Nanobody mutations against a Pedobacter africanus protein

The target is an HTH cro/C1-type domain-containing protein from Pedobacter africanus, possibly just one domain of it.

Target sequence: MKQNIKFMKLTPGEKFALLRKLNGKSLEEIAAYLKMEVSAYLRLEEDFVYPSNLQIERIGYFYGLSYEEVMTVGEGDCY

Starting nanobody, numbered sequentially along the chain: QVQLVESGGGLVQAGGSLRLSCAASGSTSGILNTGWYRQAPGKQRELVATIFPAGGTLYADSVKGRFTISRDNAKNTVYLQMNSLKPEDTAVYYCRHKQDRDGGLAEYWGQGTQVTVSS

All structures and outcomes here are computed predictions, not measurements.

Binder Leu58, in CDR2, rests against target Leu22 and Val73. How does mutating leucine 58 to phenylalanine affect the bound state?

Prediction: It is greatly destabilised, and no reliable pose emerges. The ring is probably too bulky for this hydrophobic patch. The starting design remains the incumbent, the best so far.

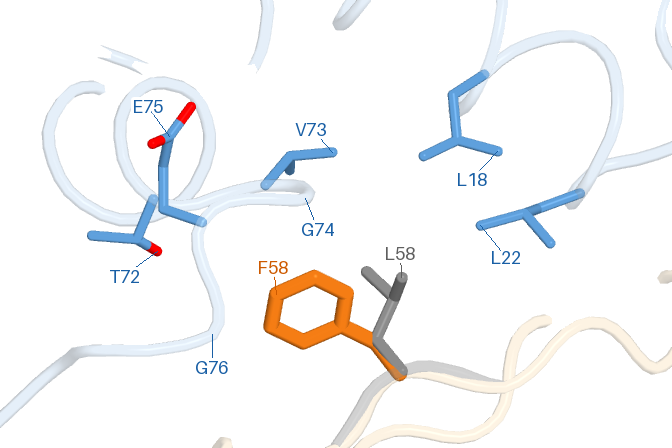
Leucine 58 (gray) to phenylalanine (orange), overlaid on the earlier pose, with target residues including Leu22 and Val73 in blue. The close-ups each come from a single predicted structure, whose polar contacts are dashed; the text goes by what most predictions agree on, which may be fewer bonds.

Binder Thr34, in CDR1, has no steady contact with the target. Is the threonine 34 to serine variant a stronger binder?

Prediction: Yes, stronger, and it becomes the incumbent. Serine lacks threonine's methyl group and makes no lasting contact either, so the contacts do not explain the gain.

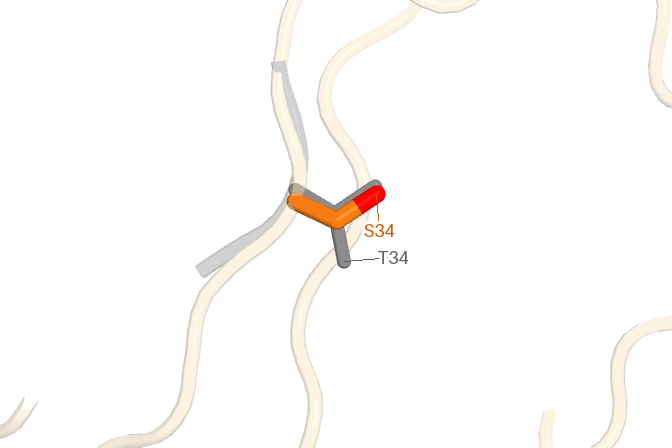
Threonine 34 to serine, with no target residue near enough to draw.

Binder Leu32 touches target Tyr63 and Gly64, while binder Ala106 has no regular partner. Is leucine 32 to lysine, with alanine 106 to valine, deleterious to binding?

Prediction: No, it is advantageous, and both mutations are kept. Lys32 still touches target Gly64 and trades the Tyr63 contact for a hydrogen bond to the target's Phe62 backbone. Val106 makes no steady contact. Binder Asp100 gains a hydrogen bond to target Tyr61, while binder Lys98 loses its packing against Gly64. The new bonds may explain the gain, though neither mutation can be credited alone.

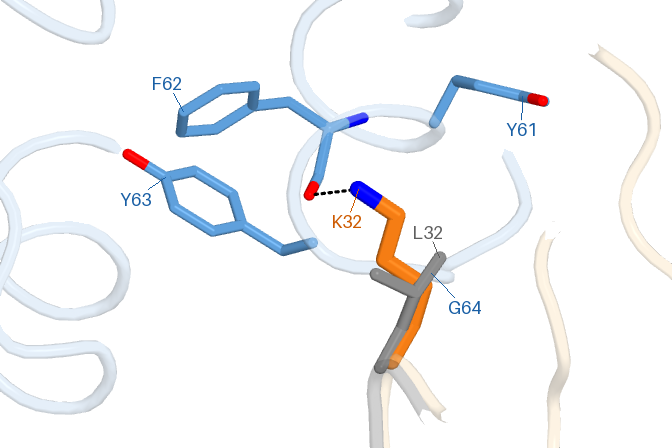
Leucine 32 to lysine, beside target Phe62, Tyr63 and Gly64.

Binder Phe52 lies against target Leu19, Leu22 and Asn23, and the backbone of binder Gly104 hydrogen-bonds to target Tyr61. Is phenylalanine 52 to glutamine, with glycine 104 to isoleucine, beneficial, detrimental or neutral?

Prediction: Highly detrimental, with no dependable placement of the nanobody. Polar glutamine may cover the target leucines poorly, or branched isoleucine may strain CDR3.

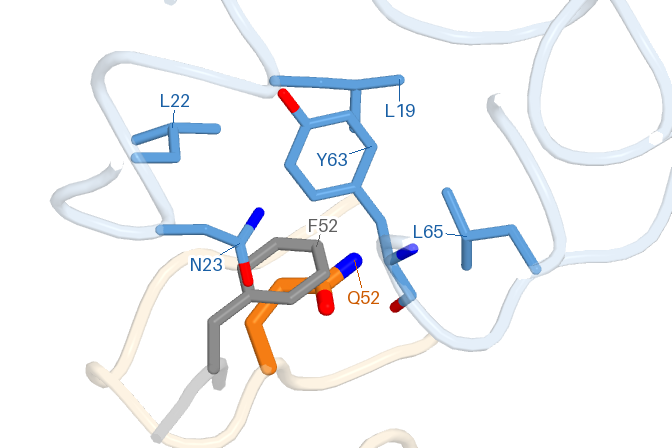
Phenylalanine 52 to glutamine, near target Leu19, Leu22 and Asn23.

Binder Arg96 forms a salt bridge with target Glu69, while binder Phe52 covers the patch around target Leu22. Does phenylalanine 52 to leucine, with arginine 96 to phenylalanine, reduce the binder's hold?

Prediction: Yes, sharply, and the pose becomes uncertain. Leucine offers less surface than the ring, and phenylalanine cannot form a salt bridge. Either loss could be responsible.

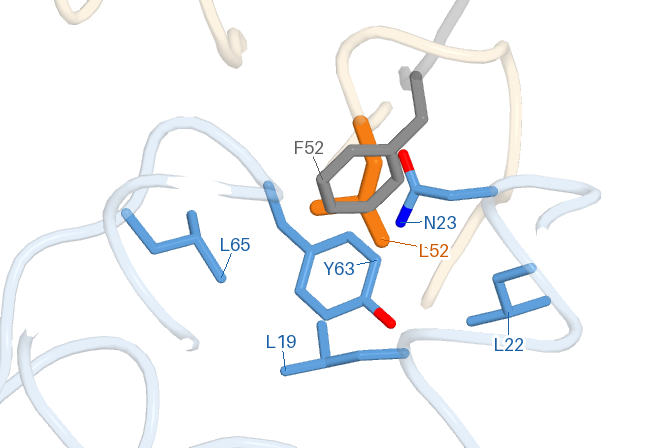
Phenylalanine 52 to leucine, near target Leu19, Leu22 and Asn23.

Binder Lys98 bonds to the target's Gly64 backbone and pairs with its Glu69. What happens to the bound state with lysine 98 to aspartate, plus phenylalanine 52 to histidine at the target's Leu22 patch?

Prediction: It is severely destabilised, leaving no convincing complex. Aspartate may repel Glu69, and histidine is probably too polar to replace a ring that covers leucines.

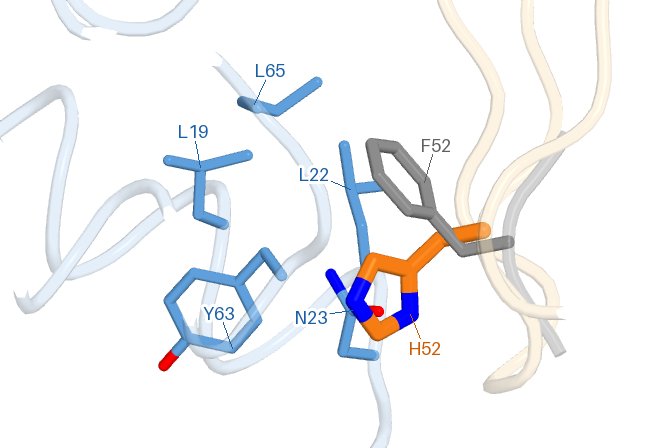
Phenylalanine 52 to histidine, overlaid on the earlier pose near target Leu19 and Leu22.

Binder Asp100, in CDR3, hydrogen-bonds to target Tyr61. Does aspartate 100 to asparagine make a stronger binder?

Prediction: No, a weaker one. Asn100 leans on Tyr61 and bonds to its backbone instead, while binder Gly103 loses its own backbone bond to that tyrosine. Since the two side chains are similar in size, the carboxylate probably helps organise this loop's hydrogen bonds.

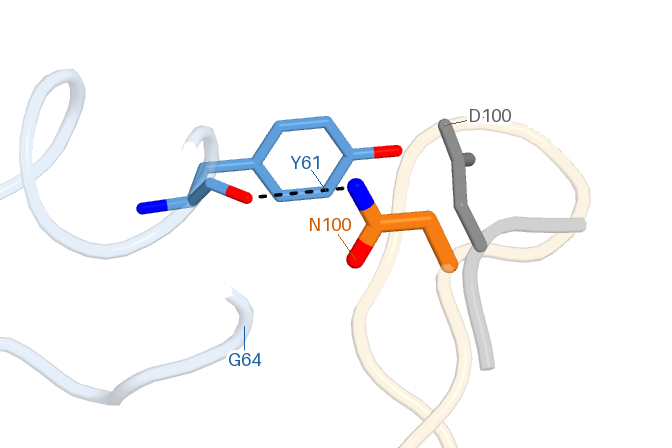
Aspartate 100 to asparagine, beside target Tyr61 and Gly64.

Binder Leu58 touches target Leu22, and binder Leu105 sits against target Tyr61 and Gly64. Is leucine 58 to aspartate, with leucine 105 to tyrosine, deleterious?

Prediction: Yes, strongly, and no clear binding mode remains. A charge on the hydrophobic patch is likely costly, and tyrosine may crowd its neighbours.

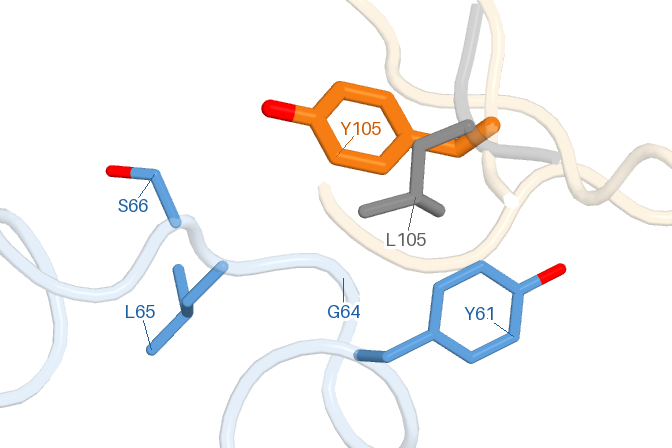
Leucine 105 to tyrosine, overlaid on the earlier pose near target Tyr61 and Gly64.

Binder Asn33 hydrogen-bonds to the target backbone at Tyr63 and Gly64. Which label fits asparagine 33 to arginine, with phenylalanine 52 to leucine at the target's Leu22 patch: beneficial, detrimental or neutral?

Prediction: Very detrimental, with no trustworthy pose. Arginine may be too long to reproduce asparagine's bonds, although losing the Phe52 ring could also account for the result.

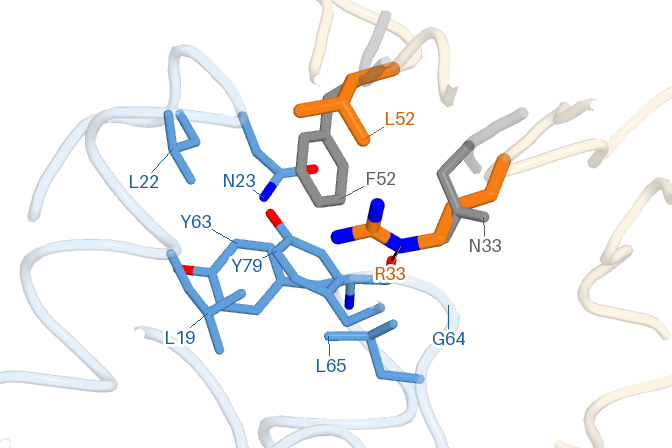
Asparagine 33 to arginine and phenylalanine 52 to leucine, near target Leu22, Tyr63 and Gly64.

Binder Asn33 and Leu105 both meet target Gly64, the first by a hydrogen bond and the second by packing. Does asparagine 33 to phenylalanine, with leucine 105 to isoleucine, loosen the hold?

Prediction: Yes, greatly, and the nanobody has no settled position. Phenylalanine's side chain cannot supply the lost hydrogen bonds, and isoleucine's different branching may add to the damage.

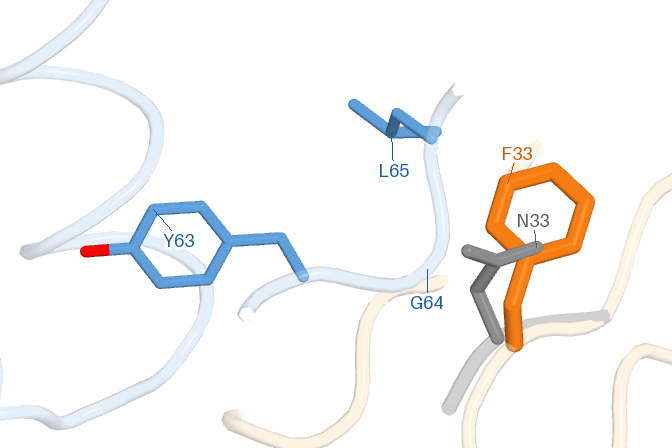
Asparagine 33 to phenylalanine, overlaid on the earlier pose near target Tyr63 and Gly64.

Binder Arg96 and Lys98 both pair with target Glu69, and Lys98 also bonds to the target's Gly64 backbone. How does arginine 96 to isoleucine, with lysine 98 to arginine, affect the bound state?

Prediction: It is destabilised. Ile96 makes no steady contact, and Arg98 keeps the salt bridge but not the backbone bond. Binder Tyr37 gains a hydrogen bond to Glu69 and binder Lys32 meets target Tyr63, but these apparently do not repay the losses.

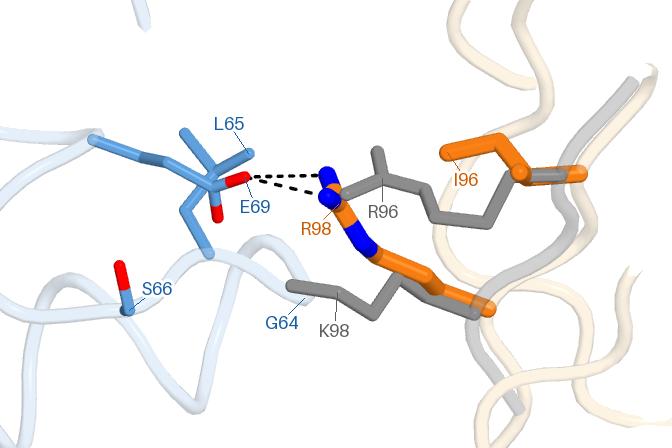
Arginine 96 to isoleucine and lysine 98 to arginine, near target Gly64 and Glu69.

The ring of binder Phe52 contacts target Leu19, Leu22 and Asn23. Is the phenylalanine 52 to tyrosine variant a stronger binder?

Prediction: No, it is far weaker and lacks a credible pose. Only a hydroxyl is added, which suggests a snug site with little room for an extra polar group.

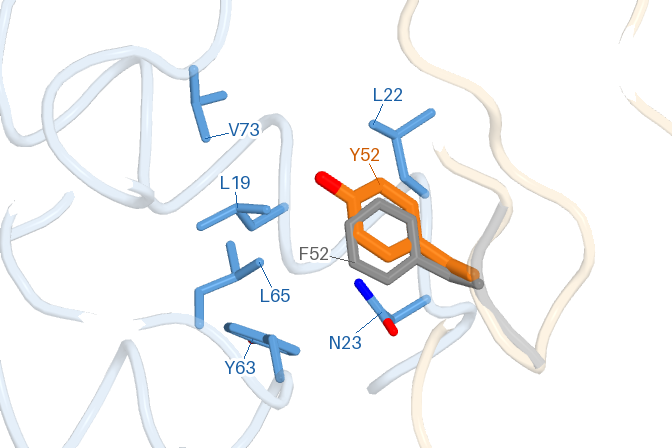
Phenylalanine 52 to tyrosine, overlaid on the earlier pose near target Leu19, Leu22 and Asn23.

Binder Ala54 touches target Asn23, and binder Asp100 bonds to target Tyr61. Is alanine 54 to tyrosine, with aspartate 100 to valine, deleterious?

Prediction: Yes, severely, leaving the complex poorly defined. Tyrosine may not fit alanine's space, and valine removes a carboxylate that even asparagine does not adequately replace.

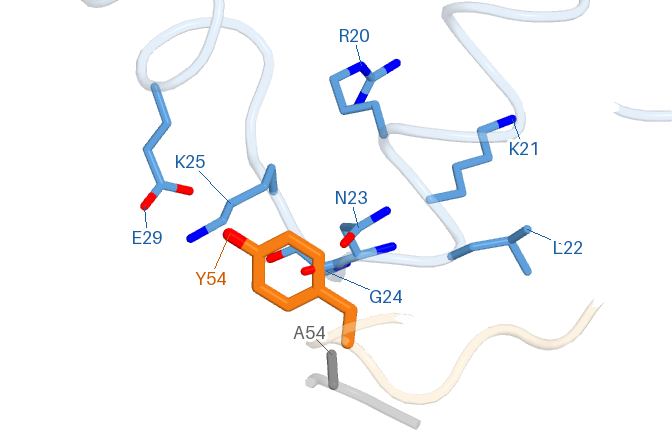
Alanine 54 to tyrosine, overlaid on the earlier pose near target Asn23 and Gly24.

Binder Lys32 bonds to the target's Phe62 backbone and rests on its Gly64. Is lysine 32 to histidine beneficial, detrimental or neutral?

Prediction: Strongly detrimental, with no reliable arrangement of the two chains. Leucine is tolerated here without that bond, so the trouble may be a rigid ring where a flexible chain fits.

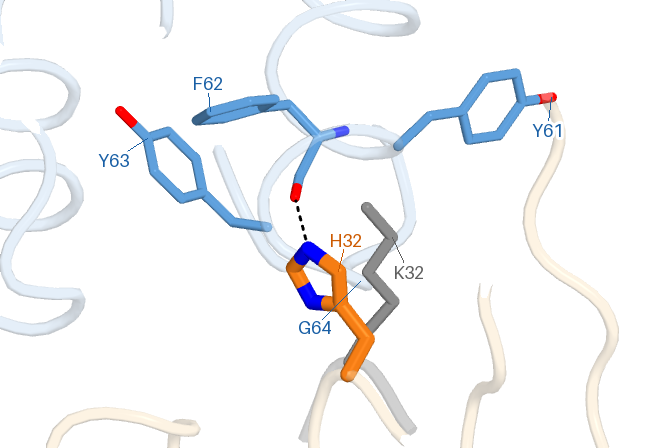
Lysine 32 to histidine, beside target Phe62 and Gly64.

Binder Leu58 contacts target Leu22, and binder Arg96 pairs with target Glu69. Does leucine 58 to glutamate, with arginine 96 to valine, weaken the hold?

Prediction: Yes, by a wide margin, and the pose is unresolved. The pair puts a charge on a hydrophobic contact and removes a salt bridge, and both may contribute.

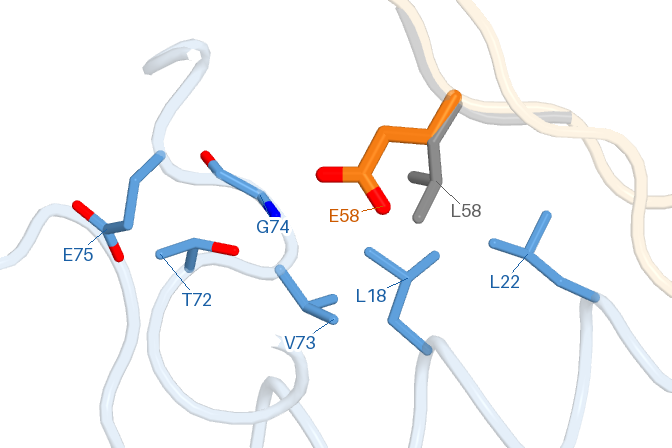
Leucine 58 to glutamate, overlaid on the earlier pose near target Leu22 and Val73.

Binder Ala54, in CDR2, nestles against target Asn23. What does alanine 54 to serine do to the bound state?

Prediction: It is greatly destabilised, with no well-defined pose. Burying a hydroxyl without a partner might be costly, but the contacts do not explain so large an effect.

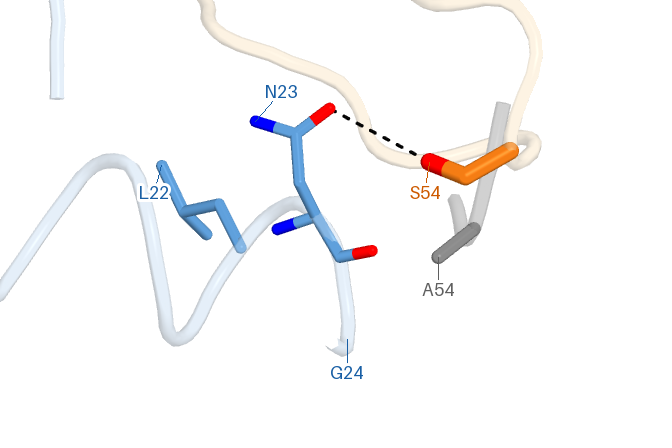
Alanine 54 to serine, beside target Leu22, Asn23 and Gly24.

Binder Lys98 links the target's Gly64 backbone and Glu69 side chain. Does lysine 98 to tyrosine give a stronger binder?

Prediction: No, a much weaker one that cannot be placed with confidence. Positive charge probably matters here, since arginine preserves a pose while the aspartate and tyrosine variants do not.

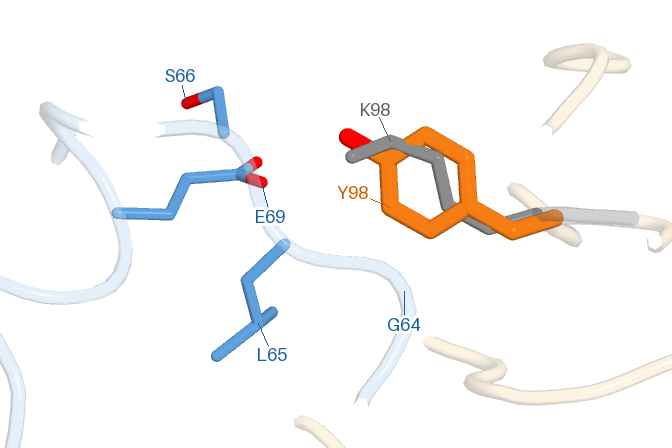
Lysine 98 to tyrosine, overlaid on the earlier pose near target Gly64 and Glu69.

Binder Gly30 has no lasting target contact, and binder Gly104 bonds through its backbone to target Tyr61. Is glycine 30 to asparagine, with glycine 104 to threonine, deleterious?

Prediction: No, it is advantageous, and this variant becomes the incumbent. Asn30 gains no steady contact and Thr104 keeps the backbone bond, so these contacts leave the gain unexplained. Replacing glycines may steady the loops, but the two effects cannot be separated.

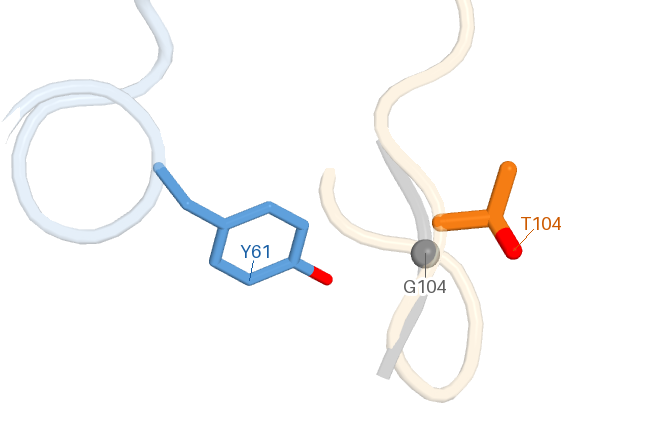
Glycine 104 to threonine, beside target Tyr61.

Which design is best overall?

Prediction: The one carrying glycine 30 to asparagine, leucine 32 to lysine, threonine 34 to serine, glycine 104 to threonine and alanine 106 to valine. It fares far better than the start, and its interface is modelled with moderate confidence.

Final sequence: QVQLVESGGGLVQAGGSLRLSCAASGSTSNIKNSGWYRQAPGKQRELVATIFPAGGTLYADSVKGRFTISRDNAKNTVYLQMNSLKPEDTAVYYCRHKQDRDGTLVEYWGQGTQVTVSS

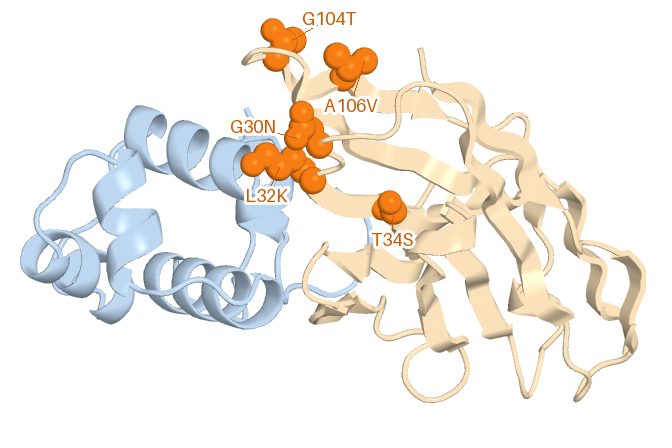
The final complex, with the target pale blue, the binder pale orange and the mutated side chains as orange spheres.

What does this target want from a binder?

At target Leu22 and Asn23, the predictions favor closely fitting nonpolar side chains: binder Phe52, Ala54 and Leu58. Along target Tyr61 to Gly64, they favor hydrogen bonds from a flexible Lys32, a short Asn33, an acidic Asp100 and the binder backbone at 103 and 104, with binder Leu105 providing hydrophobic packing. At target Glu69, they favor two positive partners, binder Arg96 and Lys98.

They argue against added hydroxyls at binder positions 52 and 54, rings at 32, 58 and 98, and a neutral amide at 100. Acids at 58 and replacements of Asn33 or Arg96 also look unfavorable, though that evidence comes only from paired mutations. The predicted room for change lies mostly at binder positions 30, 34, 104 and 106, whose side chains make no steady contact with the target.